Binder recognition of a Frankiaceae carrier domain-containing protein

The target is a carrier domain-containing protein from Frankiaceae, or possibly one domain of it.

Target sequence: MSQQVEDIEIFIIDIVSQRLEVPVEEIPSDAAIGSFGIDSFGAVEIAVALKNTYDVLFVAGEIGVDFTIADIAELAVEKLAQPVDVGA

Starting minibinder: NNLLLEEEEARRRKKKVKLSEEAMEQLVDYLAEWMIHIIRKGGGRLEEELKQAQRELNEIANRFPPDQAAEFERRYAERVKEKLEEMLQ

This is the structural model for those sequences.
């Protein structure tokens, strides 16, 4: 869909690739993360990485193991569209 | 009755995770900031969100070996206290 979503998808795929020690081309963005080995703890690790890089905050349980990487990226872009800090 | 499925799920829940010092620090800071966000937000669902957050924290702590679980809980409590004190100054 948008370039922002694609950029965040690629970021998440890199995180998952390194965690699972699997090549990026084997990580589907349209399959539930639980289906290829990411449990709820792994979902939290993804949330930590997104906060550190994009400054988006996911609350507890917002990323389920039934989410796809595309779902997570879309939610992150949605959160970026709702700014949490003030401008100058 | 799915006793075999239950047994497999119990084994998976017992699988422990060891984190590096850096990963532990990042996790603790994230969870503390998340807790502060819940508190600052407040509202009519505050109690429900606090209960849910406590359940998630318990599940996370349960994924560590006992020594690391104790360290996680100590660091988490300390970081939340620091952030609360900063918020209330």
């Amino acid at each position: 869909m948008s370039q922002q979503v694609e950029d965040i998808e690629i970021f998440i795929i890199d995180i998952v690739s390194q965690r699972l020690e699997v090549p990026v081309e084997e990580i589907p963005s349209d399959a539930a993360i639980g289906s290829f080995g990411i449990d709820s703890f792994g979902a939290v690790e993804i949330a930590v990485a997104l906060k550190n890089t994009y400054d988006v905050l996911f609350v507890a349980g917002e990323i389920g193991v039934d989410f796809t990487i595309a779902d997570i990226a879309e939610l992150a872009v949605e959160k970026l569209a709702q700014p949490v800090d003030v401008g100058a | 009755n799915n006793l075999l499925l239950e047994e497999e799920e119990a084994r998976r829940r017992k699988k422990k995770v060891k984190l590096s010092e850096e990963a532990m620090e990042q996790l603790v800071d994230y969870l503390a900031e998340w807790m502060i966000h819940i508190i600052r937000k407040g509202g009519g669902r505050l109690e429900e969100e606090l209960k849910q957050a406590q359940r998630e924290l318990n599940e996370i702590a349960n994924r560590f070996p006992p020594d690391q679980a104790a360290e996680f809980e100590r660091r988490y409590a300390e970081r939340v206290k620091e952030k609360l004190e900063e918020m209330l100054q």

All structures and binding changes described here come from computational assessment of predicted interfaces, not from measurement.

1. Predicted binding of the target after L27Q+E56Y deteriorates. The mutant makes a nonpolar position in binder helix 2 polar and replaces an acid in helix 3 with an aromatic ring. Neither it nor the starting design can be placed reliably on the target, so no contact explains the difference. The starting design remains the parent sequence.

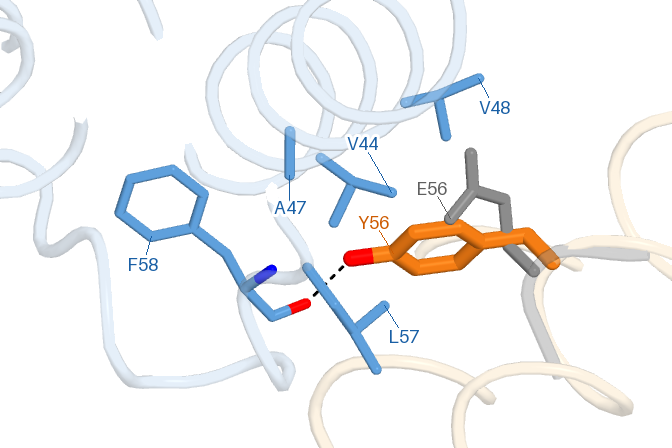
E56Y near target V44, A47, V48, L57 and F58, with the old binder laid onto the new pose; in all close-ups the old side chain is gray, the new one orange and the target blue. The close-ups each come from a single predicted structure, whose polar contacts are dashed; only those that persist from model to model count as bonds in the text.

2. In the Y30R+W34E mutant, the modelled interaction with the target is weakened. Two aromatic residues one turn apart in helix 2 become charged. Losing nonpolar surface may be costly, but the binding geometry is too uncertain to tell. Neither change is kept.

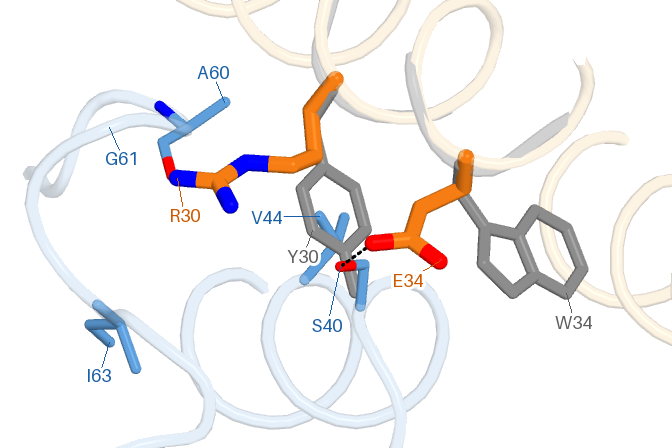
Y30R+W34E near target S40, V44, A60, G61 and I63, with the old binder laid onto the new pose.

3. Following I60P+F64M, the complex is predicted to show impaired binding. Proline lacks the backbone NH needed within a helix and may distort helix 3, while methionine replaces a rigid ring in the following loop. With no dependable model of the complex, these remain possibilities. The parent sequence stands.

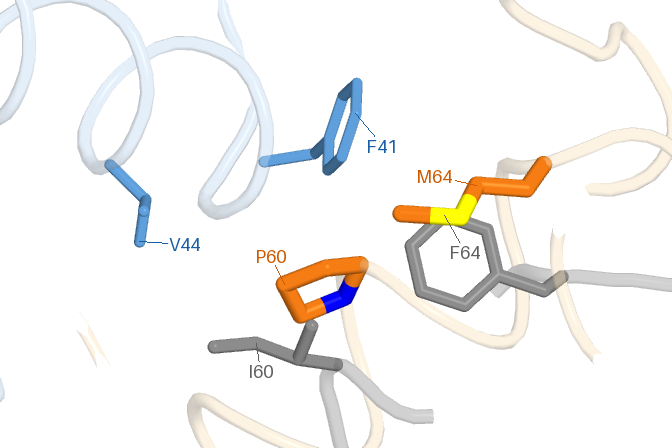
I60P+F64M beside target F41 and V44.

4. Computed binding after V17I+R63P deteriorates. The first change slightly enlarges a loop residue, and the second exchanges a positive charge in helix 3 for proline. The binder still has no defined position on the target, and both changes are discarded unexplained.

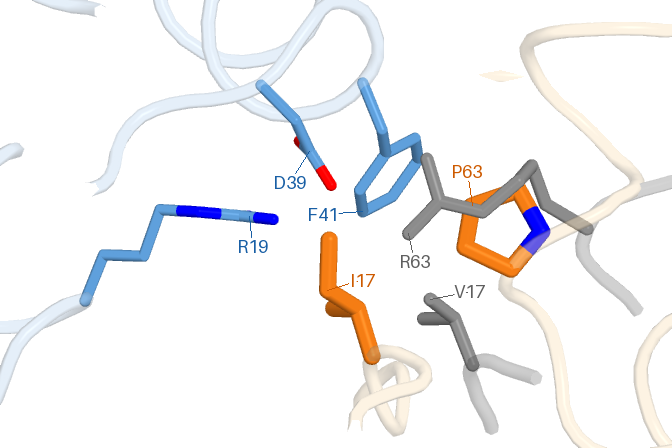
R63P and V17I near target R19, D39 and F41.

5. In the L27M+Q52Y mutant, the predicted interaction is strengthened. A credible complex now emerges, in which M27 of binder helix 2 rests against target F41 and V44. Methionine is as nonpolar as leucine but longer and more flexible, which may suit this exposed hydrophobic patch. Y52, in helix 3, makes no persistent contact, although the changes are not tested separately and either could contribute. This mutant becomes the parent sequence.

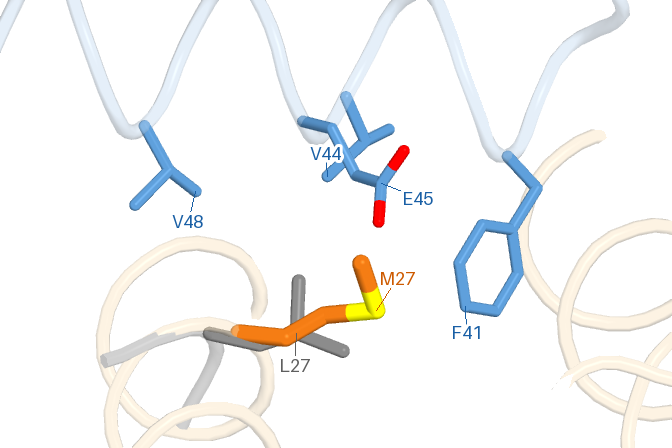
L27M beside target F41, V44, E45 and V48.

6. Following S20P+E33N, the complex shows essentially unchanged predicted binding. Binder loop position 20 stays off the target. In helix 2, neutral asparagine gives up the salt bridge from E33 to target K51, and binder Y30 loses its contact with target L57 and its hydrogen bond to the F58 backbone. These interactions seem dispensable here, unless the proline compensates. The parent sequence is retained.

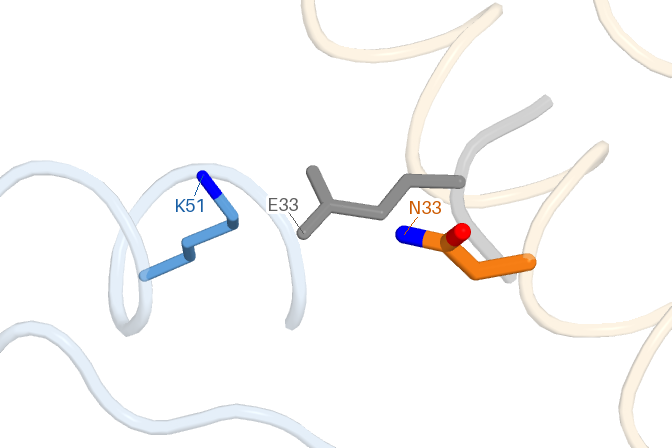
E33N beside target K51.

7. Modelled binding after A23L+H37L deteriorates. Both positions lie in helix 2. In the parent sequence, A23 has no lasting contact and H37 lies against target L57 and V59, whereas the mutant cannot be placed with confidence. Leucine may fit that loop less well than a flat ring, or the added bulk at position 23 may disturb the binder. Both changes are dropped.

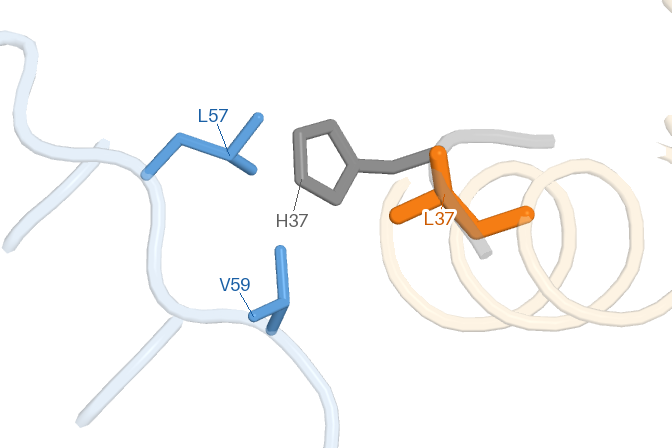
H37L beside target L57 and V59.

8. In the W34S+E49M mutant, the computed interaction is strengthened. W34 of helix 2 lies against target V59 and A60, whereas the much smaller serine forms a hydrogen bond to the A60 backbone. Binder Y30 gains contact with target F58, and binder E56 trades a hydrogen bond to target S40 for packing against V44 and A60. Removing the bulky ring plausibly lets the binder settle closer to the target loop. Position 49, in helix 3, has no stable contact before or after, but a contribution from it is not excluded. Both changes enter the parent sequence.

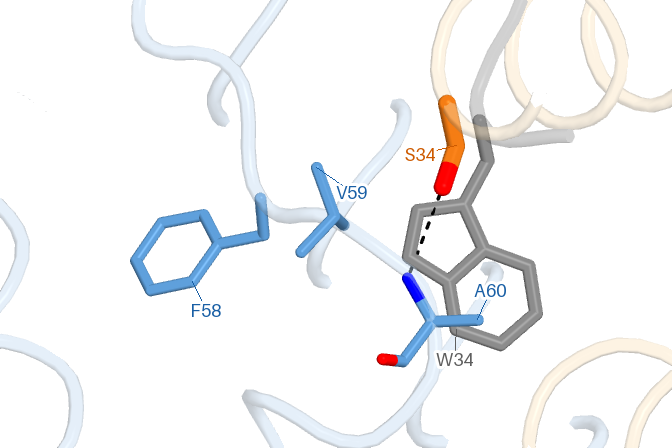
W34S beside target F58, V59 and A60.

9. Following E56V+R63K, the complex is predicted to show improved binding. Both changes are in helix 3. Valine removes an acid from against the nonpolar target residues V44 and A60, and itself contacts S40. K63 keeps the arginine's salt bridge to target D39 and its packing on F41, without the close approach to positively charged target R19. Relief of either mismatch may help.

Elsewhere, binder Q26 reaches target V48 and binder Y30 gains hydrogen bonds to the target backbone at V59 and A60. Binder V17 leaves target F41, and binder Y30 and E33 leave target L57. The mutant is adopted as the parent sequence.

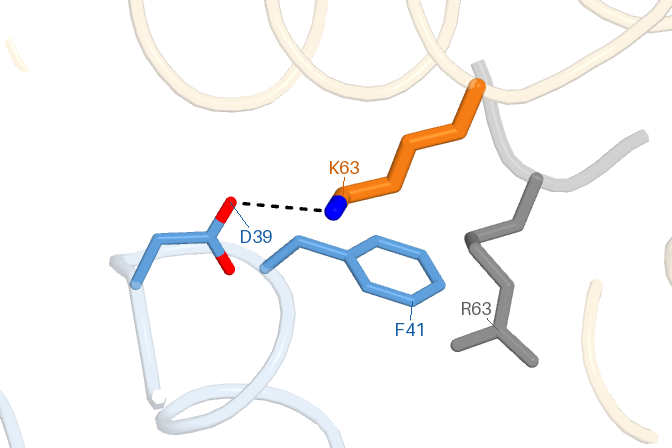
R63K beside target D39 and F41, with the old binder laid onto the new pose.

10. Predicted binding after K15P+D29E deteriorates sharply. In the parent sequence, loop residue K15 only grazes target E21, while D29 of helix 2 forms a salt bridge with target K51. The mutant has no reliable bound arrangement. Glutamate preserves the charge but adds a methylene group that could misplace it, and proline could restrict the loop. Neither change is kept.

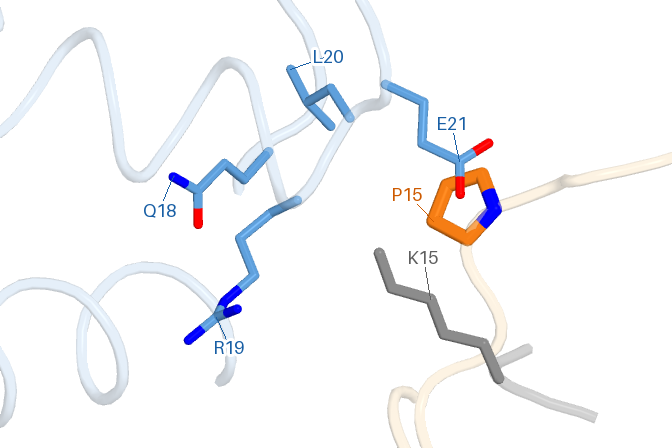
K15P near target Q18, R19, L20 and E21, with the mutant laid onto the parent's pose.

11. In the D29E+H37D mutant, the modelled interaction is greatly weakened. The parent sequence pairs D29 with target K51 and sets H37 against target V59, but the mutant again has no well-defined complex. Aspartate at position 37 would put a charge beside a nonpolar side chain. D29E is shared with mutant 10, which casts suspicion on it, although it is never tested alone. The parent sequence stands.

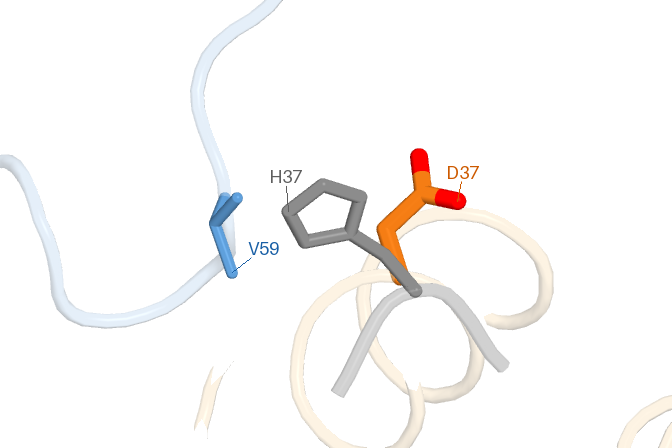
H37D beside target V59, with the mutant laid onto the parent's pose.

12. Following E21K+Y52R, the complex shows improved computed binding. Binder Y52, which by now touches target S40, V44, A60 and G61, gives way to an arginine that contacts only G61. Position 21, in helix 2, remains off the target.

The binder shifts, so that its V17 regains target F41 and its Y30 meets target K51 and L57. Y30 loses its packing on A60 and its hydrogen bond to the V59 backbone, and binder Q26 leaves target V48. The gain may reflect this repositioning, or added positive charge facing an acidic target, though neither new residue forms a salt bridge with it. Both changes are carried forward.

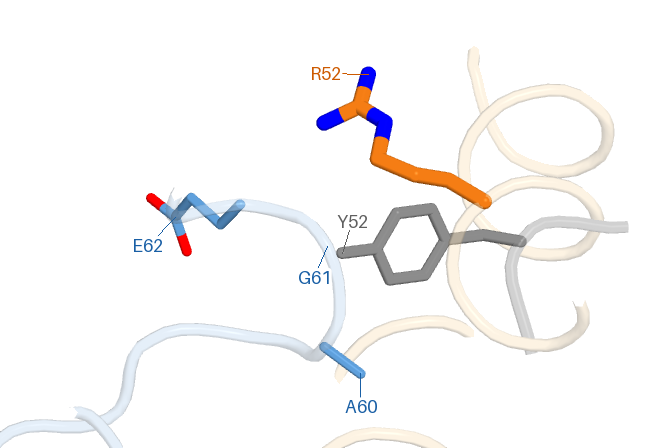
Y52R beside target A60, G61 and E62, with the old binder laid onto the new pose.

13. Predicted binding after V17M+E33Y deteriorates. In the binder loop, M17 fails to keep the valine's contact with target F41. In helix 2, Y33 lies against target K51 and L57 but cannot replace the glutamate's salt bridge. Binder D29 also loses its bridge to K51, and binder Y30 loses contact with K51 and L57. Since mutant 6 tolerates a neutral residue at position 33, displacement of neighbors by the ring, or the loss at F41, is a likelier cause than charge alone. Both changes are rejected.

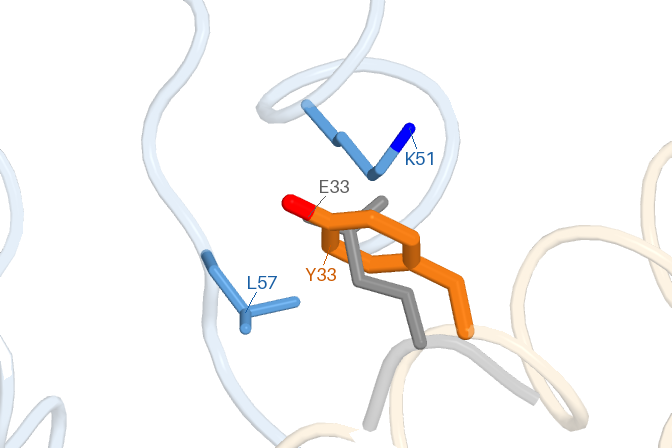
E33Y beside target K51 and L57.

14. In the R52Y+N58R mutant, the interaction is predicted to be weakened. The restored tyrosine loses the arginine's contact with target G61 and finds no steady partner. Position 58, also in helix 3, stays clear of the target with either residue. Together with mutant 12, this suggests a preference for arginine at position 52, though each comparison includes a second change. The parent sequence is retained.

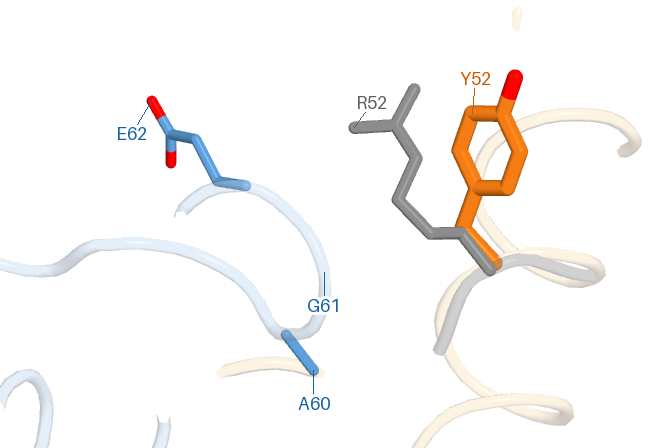
R52Y beside target A60, G61 and E62.

15. Following Y30L+K63R, the complex shows about the same modelled binding. Leucine keeps the tyrosine's contacts with target A47, V48 and K51, but loses V44, L57, F58 and the hydrogen bonds to the F58 and A60 backbone. Binder L31 now reaches target V44, perhaps compensating in part, while binder E33 no longer packs against K51. R63 maintains the contacts with target D39 and F41 but again approaches target R19, so that repulsion may cost little. The contacts do not fully explain this tolerance, and the parent sequence stays.

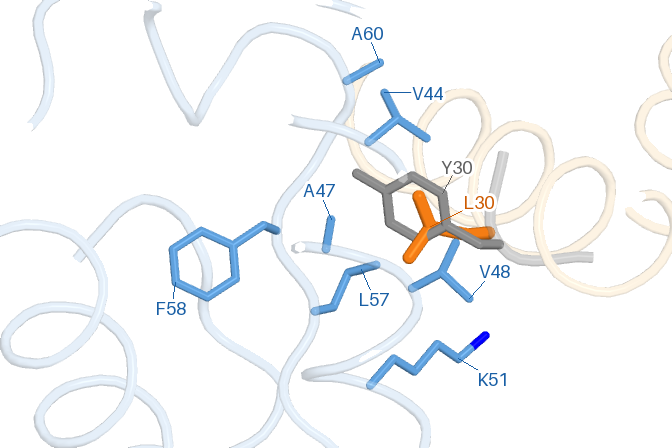
Y30L among target V44, A47, V48, K51, L57, F58 and A60.

16. Computed binding after M49S+E59R remains comparable. In helix 3, serine gives up only a glancing contact between M49 and target V59. R59 preserves the glutamate's hydrogen bond to target S40 and adds packing there. A hydroxyl can both donate and accept hydrogen bonds, which may explain why it tolerates either charge. Neither change is adopted.

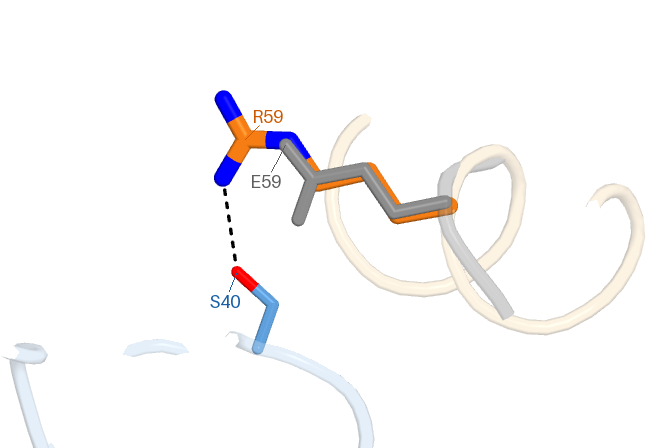
E59R beside target S40.

The best design overall is mutant 12, which carries E21K+L27M+W34S+E49M+Q52R+E56V+R63K relative to the start. Its interface is confidently modelled, and its predicted binding is far better than that of the starting design.

Final sequence: NNLLLEEEEARRRKKKVKLSKEAMEQMVDYLAESMIHIIRKGGGRLEEMLKRAQRVLNEIANKFPPDQAAEFERRYAERVKEKLEEMLQ

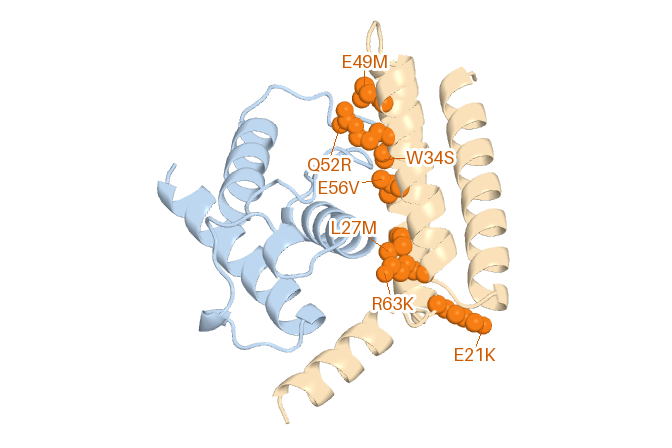
The whole final complex, with the target pale blue, the binder pale orange and the side chains that differ from the start as orange spheres.

The predictions favor nonpolar cover for target F41, supplied by binder V17, L19, M27, I60 and F64, with M27 and I60 also covering target V44. Binder position 30 suits a sizeable hydrophobic residue against target A47, V48 and K51. Tyrosine also reaches the adjoining loop, but leucine appears adequate. Along that target loop, from L57 to G61, the favored binder has a small hydrogen-bonding serine at 34, histidine at 37 and isoleucine at 38 against V59, valine at 56 against A60, and arginine at 52 against G61.

Polar partners complete the predicted interface. Binder D29 and the more dispensable E33 pair with target K51, a basic residue at binder 63 pairs with target D39, and a long polar residue of either charge at binder 59 bonds to target S40.

The predictions disfavor mutants with proline at binder 15, 60 or 63, glutamate at 29, tyrosine at 33, methionine at 17, or leucine or aspartate at 37. Because every mutant carries two changes, these preferences are inferences rather than isolated effects.